Engineer: The target is the Ti-type conjugative transfer relaxase TraA from Sphingobium yanoikuyae: MKGGIHRISSDRFIADWQSSDSQRQALSRSGDHNASGKVREAMAGMAKGLERDPQLESLLRNRTQELGLSSQSGQSLSQDLQRHLGRSLGRGLGL

The starting binder is a nanobody: DVQLQASGGGSVQAGGSLRLSCVASQNIPRNVAMGWYRQVPGSQRERVALILKLRTIYAGSVEGRFTISRDNAKNSIYLQMNNLKPEDSAVYYCRAFDGGDYWGQGTQVTVSS

Folding the sequences together gives this model.
């Protein structure tokens, strides 16, 4: 039961991250950079929240590919995710 | 395949209120973005309000006057529009975007001075 509760929390984080990232990119593609930026800010808040949730952070470290990270650094997952948001913005399109 | 039906438009004098409704043909998960856009002839559609799982987002011109809400039991979103101005006159469209991008039919809002 312990693993089931923690898996539900990490599944929820991943689903919310993936959907928010897709929405951020769709808004950017349609030219709404203001709304896209606000979604990015909310995602950065999710990432920073992991600094106060070491249990969830630990579970997510086994699933970083689902969060869009190609490799792990020696840095915190929060920092990796926030860096990813910066790279996605540059890759996403017309900044 | 999602179909969206917008309603609730009409004519109102400046300072008045209207409530728009948008009903989806099937259940829309809470993490799917939904929102309202508007368009006047000759212009691009502009975002009025979005409701996302993480936050709501408004155009600056409507903030404090318009409120988006979501009722998942009814597969619906709403736009409460208060203190309407002639500049708010437009065709209003609802949108949902998840794996696809879905738009409803427009509903006309006309605000006379």
């Amino acid at each position: 039961m312990k693993g089931g509760i923690h898996r539900i929390s990490s599944d929820r984080f991943i689903a919310d991250w993936q959907s928010s990232d897709s929405q951020r990119q769709a808004l950017s593609r349609s030219g709404d950079h203001n709304a896209s930026g606000k979604v990015r800010e909310a995602m950065a808040g999710m990432a920073k929240g992991l600094e106060r949730d070491p249990q969830l952070e630990s579970l997510l470290r086994n699933r970083t590919q689902e969060l869009g990270l190609s490799s792990q650094s020696g840095q915190s997952l929060s920092q990796d995710l926030q860096r990813h948001l910066g790279r996605s913005l540059g890759r996403g399109l017309g900044l | 395949d999602v179909q969206l039906q917008a309603s609730g438009g009409g004519s109102v004098q400046a300072g008045g209120s209207l409530r728009l409704s948008c009903v989806a043909s099937q259940n829309i998960p809470r993490n799917v973005a939904m929102g309202w856009y508007r368009q006047v002839p000759g212009s691009q559609r502009e975002r009025v309000a979005l409701i996302l799982k993480l936050r709501t987002i408004y155009a600056g011109s409507v903030e404090g006057r318009f409120t988006i809400s979501r009722d998942n039991a009814k597969n619906s979103i709403y736009l409460q529009m208060n203190n309407l101005k002639p500049e708010d006159s437009a065709v209003y469209y609802c949108r949902a975007f998840d794996g696809g991008d879905y738009w409803g039919q427009g509903t006309q809002v006309t605000v006379s001075s």

Where do they meet?

Analyst: On a mostly helical target surface running from Ala15 to Met46. The binder's CDR1 lies against the target's Ser19 and Gln23, CDR3 covers Gln23, Ala26 and Leu27, and CDR2 reaches Asp16, Leu27 and the stretch from Ala35 to Met46. The binder's framework Arg47 forms a salt bridge with target Asp32. Numbering is sequential along each chain, with no antibody scheme. All structures and binding changes here come from computation, not measurement.

Engineer: The first substitution is N31H. Binder Asn31 rests on target Ser19, and its backbone hydrogen-bonds to Gln23. Is the variant predicted to bind more tightly or more loosely?

Analyst: Neither; predicted affinity matches the start, so Asn31 stays. Histidine keeps both contacts, probably because neither needs a particular side chain.

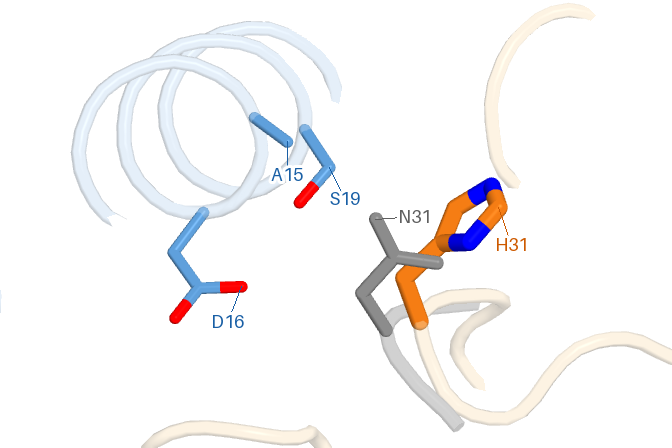
N31H near target Ala15, Asp16 and Ser19, with the old side chain gray, the new one orange and target residues blue. Throughout, dashed lines are the polar contacts of just the one model drawn; the description keeps to bonds found in a majority of the models.

Engineer: Binder Asp98 only grazes target Ser22. Could D98N give a tighter hold?

Analyst: Yes, a tighter hold is predicted, and it carries forward. Asparagine packs against target Ser19 and hydrogen-bonds to Gln23. A neutral amide may suit this uncharged polar patch better than a carboxylate.

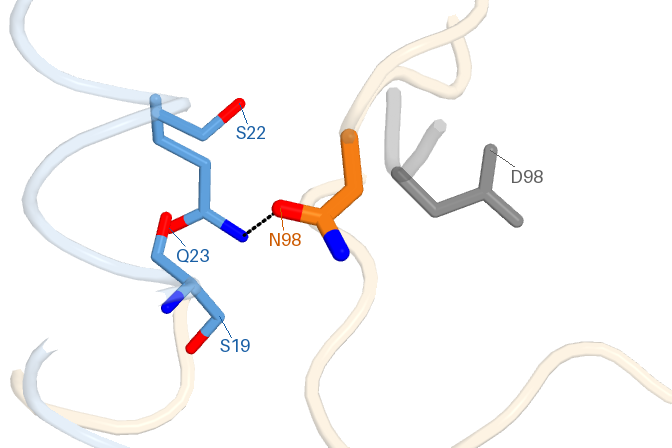
D98N beside target Ser19, Ser22 and Gln23.

Engineer: Binder Phe97 covers target Gln23, Ala26 and Leu27. Does F97H compromise recognition?

Analyst: Yes, predicted recognition suffers badly, so Phe97 stays. No reliable bound arrangement emerges. Histidine is probably too polar for the target's alanine and leucine.

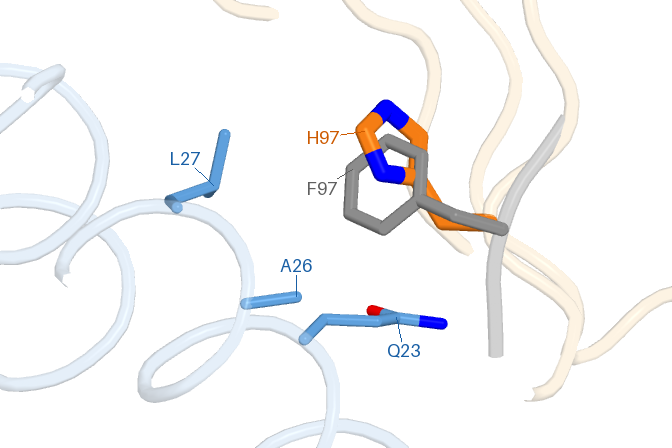
F97H overlaid on the earlier design's pose, with target Gln23, Ala26 and Leu27.

Engineer: Binder Leu54 touches target Ala42 and Met46. Against the best design so far, is L54W tighter or looser?

Analyst: Looser in the prediction, so leucine remains. Tryptophan keeps both partners and new hydrogen bonds appear elsewhere, but binder Asn98 loses target Ser19 and Gln23. The bulky ring may shift the binder's seating.

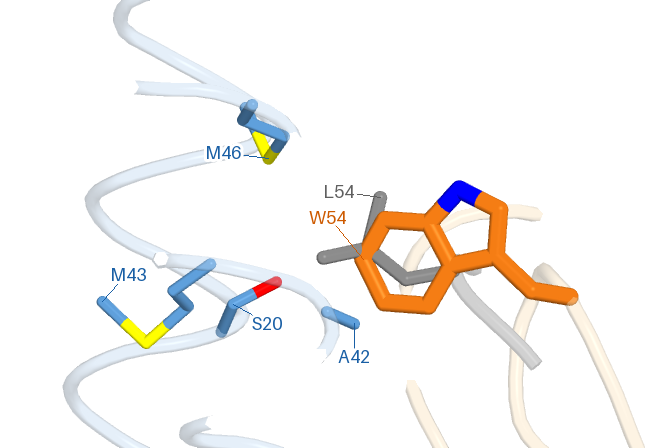
L54W among target Ser20, Ala42, Met43 and Met46.

Engineer: Binder Leu50 sits against target Leu27. Could L50W tighten the hold?

Analyst: No, the predicted hold is far looser, and Leu50 stays. The variant has no dependable placement, suggesting there is no room for tryptophan.

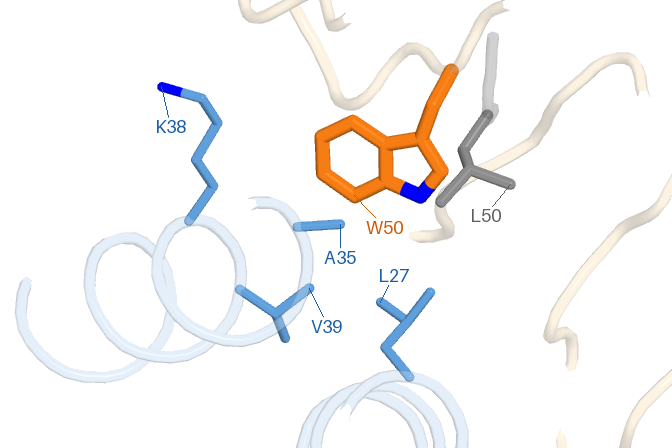
L50W with target Leu27, Ala35, Lys38 and Val39.

Engineer: Binder Lys53 lies against target Asp16 and forms a salt bridge with it. Does K53V compromise recognition?

Analyst: No, predicted recognition improves, and valine is kept. It still touches target Asp16, and its backbone bonds to Gln23. Binder Leu54 gains target Ser20, although binder Asn98 loses its Ser19 and Gln23 contacts. A compact side chain may let CDR2 settle well enough to outweigh the salt bridge.

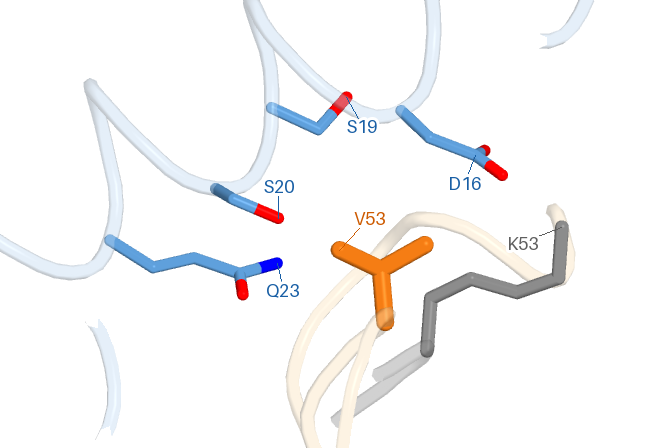
K53V near target Asp16, Ser19, Ser20 and Gln23.

Engineer: Binder Leu52 leans on target Gln23. Is L52G tighter or looser?

Analyst: Neither; computed affinity is similar, so Leu52 stays. Glycine makes no steady contact, and two backbone bonds to target Gln23 disappear. New bonds from binder Asn31 to target Ala15 and Ser19 may compensate.

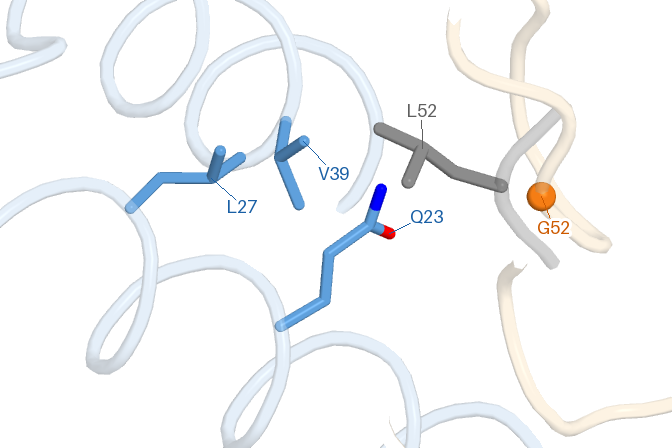
L52G with target Gln23, Leu27 and Val39.

Engineer: Could L50T, replacing the binder leucine that touches target Leu27, give a tighter hold?

Analyst: No, a looser hold is predicted, and leucine stays. Threonine loses that contact, while binder Arg47 and Phe97 also lose some packing. Taken with the tryptophan result, this suggests a need for a medium-sized hydrophobic residue.

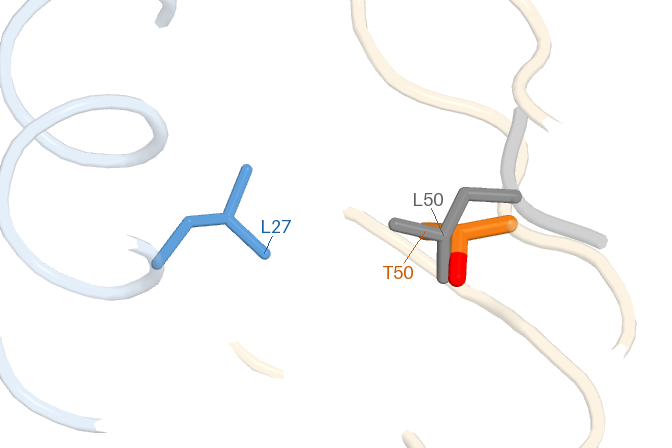
L50T beside target Leu27.

Engineer: Binder Arg55 now lies along target Lys38 and Ala42. Does R55I compromise recognition?

Analyst: No, modelled recognition improves, making this the best design so far. Isoleucine keeps both partners and adds target Val39, though a few contacts lapse elsewhere. It probably fits this nonpolar patch better and avoids a positive charge beside the lysine.

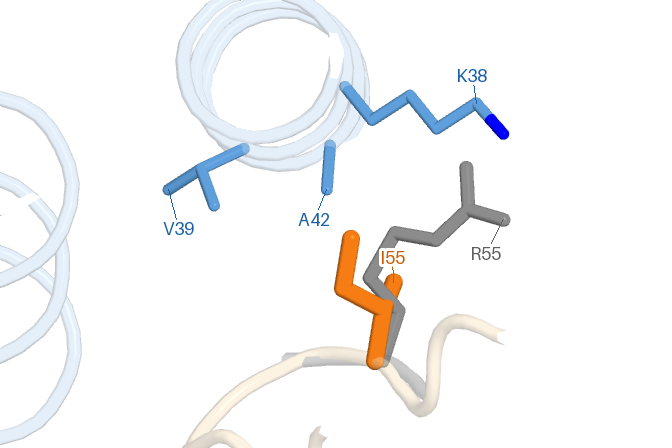
R55I against target Lys38, Val39 and Ala42.

Engineer: Binder Arg30 has a salt bridge to target Asp16 but sits near the target's positive Arg12. Is R30A tighter or looser?

Analyst: Neither; predicted affinity is about level, so Arg30 remains. Alanine has no stable contact. Removing an attraction and a repulsion together may cancel out.

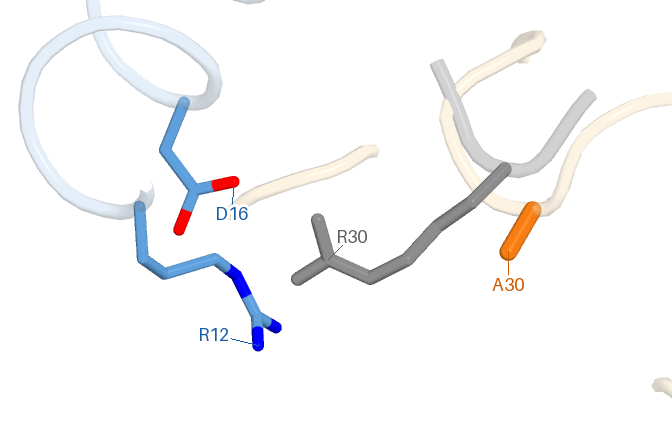
R30A with target Arg12 and Asp16.

Engineer: Could R30S, at that same arginine near target Arg12 and Asp16, tighten the hold?

Analyst: No, the expected hold stays similar, and arginine is retained. Serine also makes no lasting contact, suggesting this side chain contributes little overall.

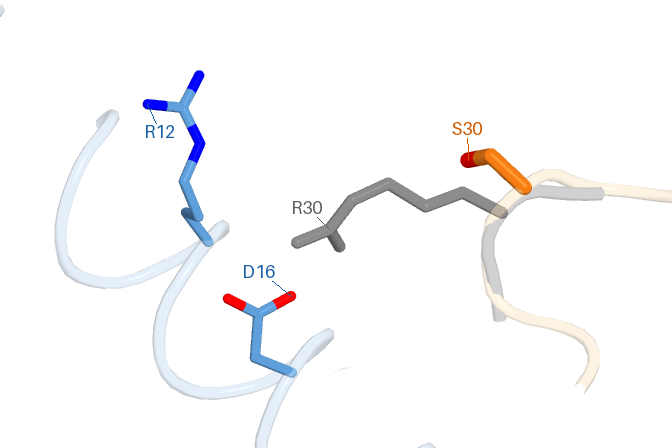
R30S with target Arg12 and Asp16.

Engineer: This round combines A33G, V53A and I57V. Binder Ala33 touches target Gln23, Val53 touches target Asp16 and Gln23, and Ile57 touches target Ala35 and Lys38. Is recognition compromised?

Analyst: No, predicted recognition is essentially unaffected, and none is adopted. All three smaller residues lose packing, though binder Ala53 keeps the backbone bond to target Gln23. New bonds from binder Asn31 to target Ala15 and Ser19 may offset this, but the individual effects cannot be separated.

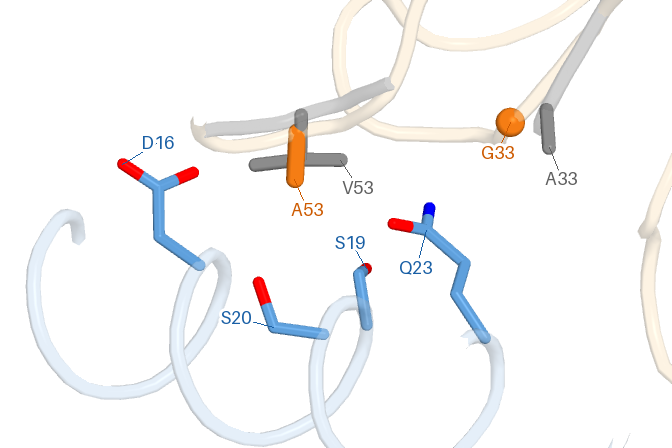
V53A and A33G near target Asp16, Ser19, Ser20 and Gln23.

Engineer: This round combines N31S, A33V and N98G. Binder Asn31 contacts target Ser19 and Gln23, Ala33 touches target Gln23, and Asn98 now hydrogen-bonds to target Ser22. Tighter or looser?

Analyst: Tighter, by prediction, and all three carry forward. Binder Ser31 keeps only target Ser19, Val33 spans target Gln23 and Leu27, and the Gly98 backbone bonds to target Arg29. Binder Val32 also gains a backbone bond to target Gln23, and Phe97 reaches target Ser30. Fuller packing and new backbone bonds may explain the gain, but no single substitution can be credited.

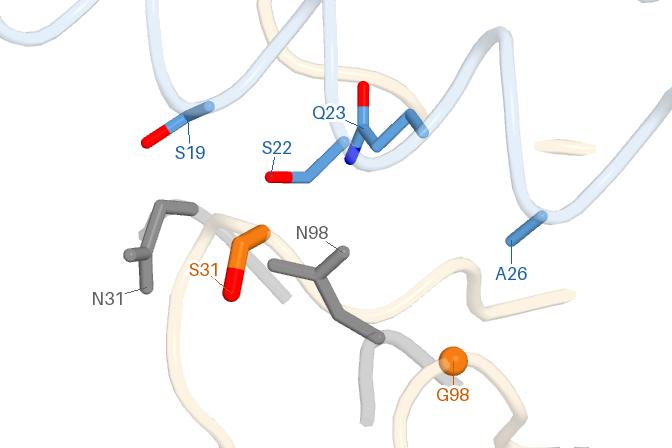
N31S and N98G near target Ser19, Ser22, Gln23 and Ala26.

Engineer: Binder Ser31 rests on target Ser19. Could S31Y give a tighter hold?

Analyst: No, the computed hold is similar, so serine stays. Tyrosine adds target Ser22, but binder Gly98 loses its bond to target Arg29, possibly an even trade.

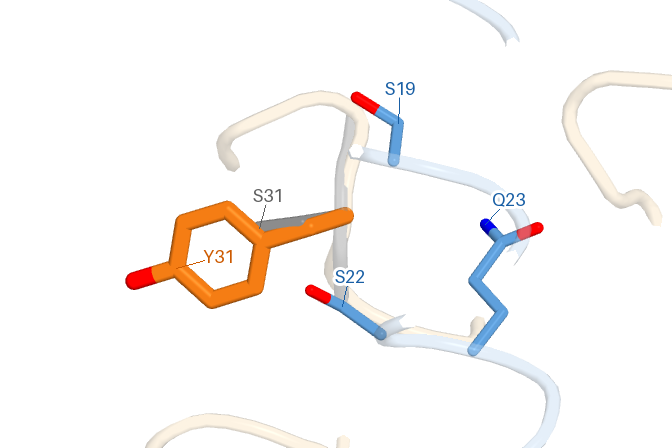
S31Y beside target Ser19, Ser22 and Gln23.

Engineer: Binder Leu52 still touches target Gln23. Does L52R compromise recognition?

Analyst: Yes, predicted recognition falls sharply, and leucine stays. No convincing complex emerges. Since glycine was tolerated earlier, arginine's length or charge is a likelier cause than the loss of leucine.

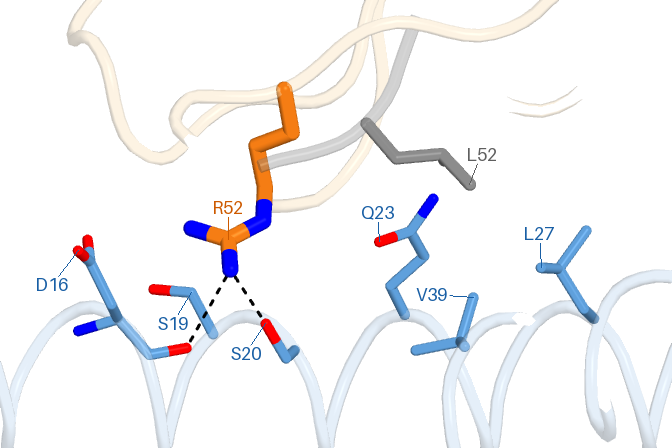
L52R among target residues including Asp16, Gln23, Leu27 and Val39.

Engineer: Binder Phe97 now covers target Ala26, Leu27 and Ser30. Is F97I tighter or looser?

Analyst: Neither; predicted affinity is comparable, and Phe97 remains. Isoleucine keeps target Ala26 and Ser30 but loses Leu27. Given the histidine result, nonpolar character seems more important than an aromatic ring.

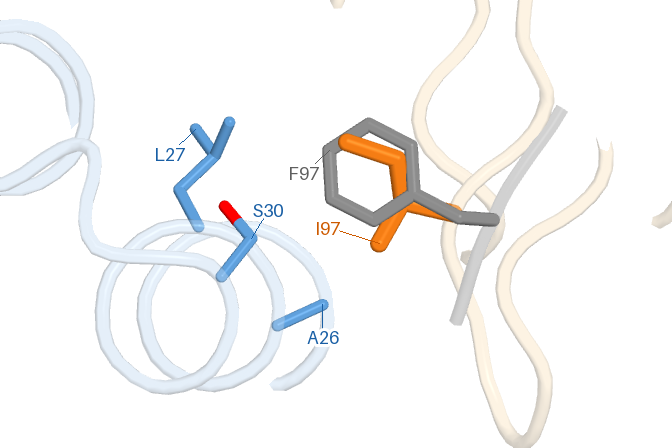
F97I against target Ala26, Leu27 and Ser30.

Engineer: Binder Ile57 meets target Ala35 and Lys38. Could I57L tighten the hold?

Analyst: No, the modelled hold stays similar, so isoleucine is kept. Leucine makes the same contacts, probably because its size and chemistry are so close.

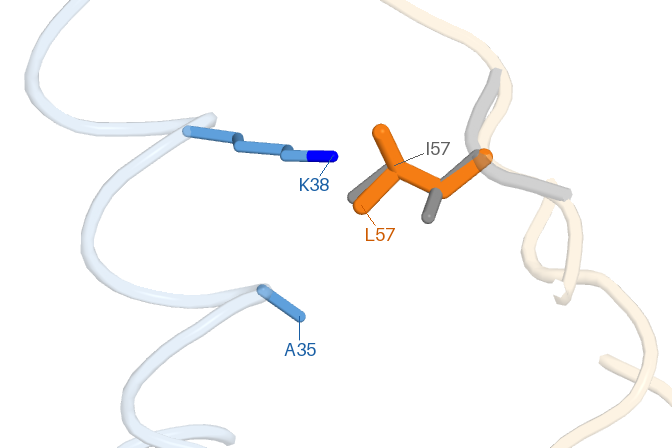
I57L beside target Ala35 and Lys38.

Engineer: Binder Val53 packs against target Asp16 and Gln23, with a backbone bond to the latter. Does V53H compromise recognition?

Analyst: Yes, predicted recognition weakens, so valine stays. Histidine keeps the backbone bond, hydrogen-bonds to target Asp16 and trades packing against Gln23 for Ser19. These contacts don't readily explain the loss, though histidine and lysine together suggest that larger polar residues fit less well.

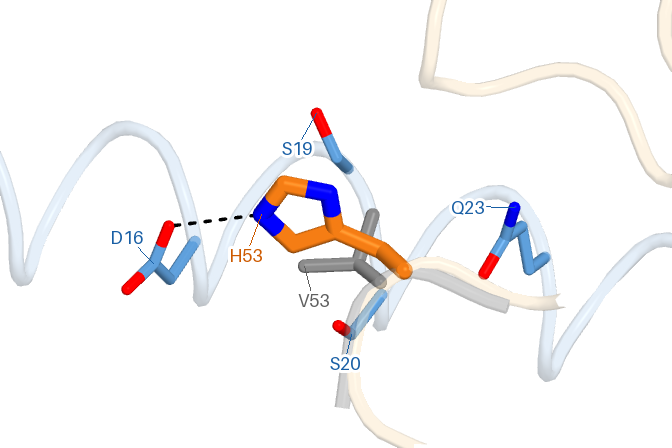
V53H near target Asp16, Ser19, Ser20 and Gln23.

Engineer: S31N restores asparagine where binder Ser31 touches target Ser19. Tighter or looser?

Analyst: Neither; expected affinity is about the same, and serine stays. Asparagine makes the same contact, suggesting the earlier combined gain owes more to A33V, N98G or both.

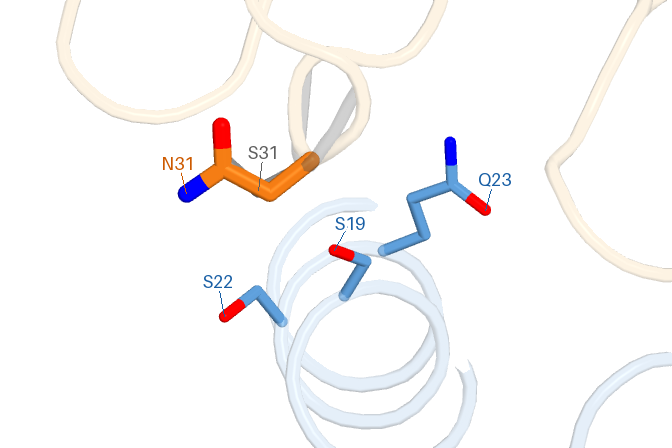
S31N beside target Ser19, Ser22 and Gln23.

Engineer: Which design is best overall?

Analyst: The one carrying N31S, A33V, K53V, R55I and D98G, the last by way of asparagine. It is predicted to bind far better than the start, with a confidently modelled interface: DVQLQASGGGSVQAGGSLRLSCVASQNIPRSVVMGWYRQVPGSQRERVALILVLITIYAGSVEGRFTISRDNAKNSIYLQMNNLKPEDSAVYYCRAFGGGDYWGQGTQVTVSS

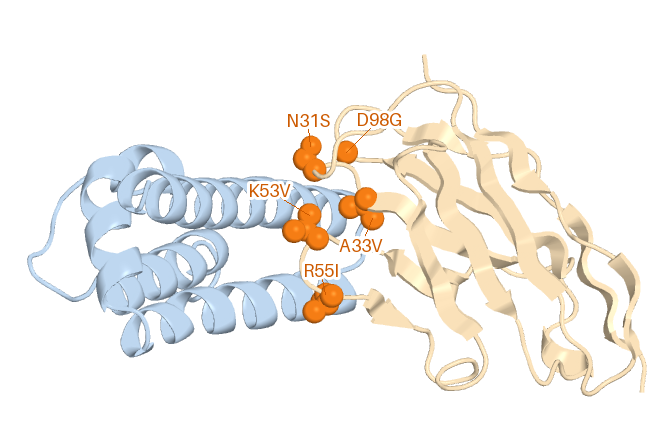
The final complex, with the target pale blue, the binder pale orange and side chains that differ from the start as orange spheres.

Engineer: What does this target want from a binder?

Analyst: The predictions favor backbone hydrogen bonds surrounded by well-fitted nonpolar side chains. Target Gln23 is the hub, bonding to the binder's backbone at positions 30, 32 and 53. Binder Gly98 bonds to target Arg29, and binder Arg47 pairs with target Asp32.

Around target Ala26 and Leu27, they favor binder Leu50 and phenylalanine or isoleucine at 97, with Val33 adding packing. Along target Ala35 to Met46, they favor aliphatic residues at binder positions 54, 55 and 57. Position 53 does best with something compact like valine, while 30 and 31 tolerate every substitution tried.

They argue against tryptophan at binder positions 50 or 54, threonine at 50, arginine at 52, and histidine at 53 or 97. Charged contacts need not be preserved for their own sake, since replacing binder Lys53 and Arg55 with branched nonpolar residues improves predicted binding in each case.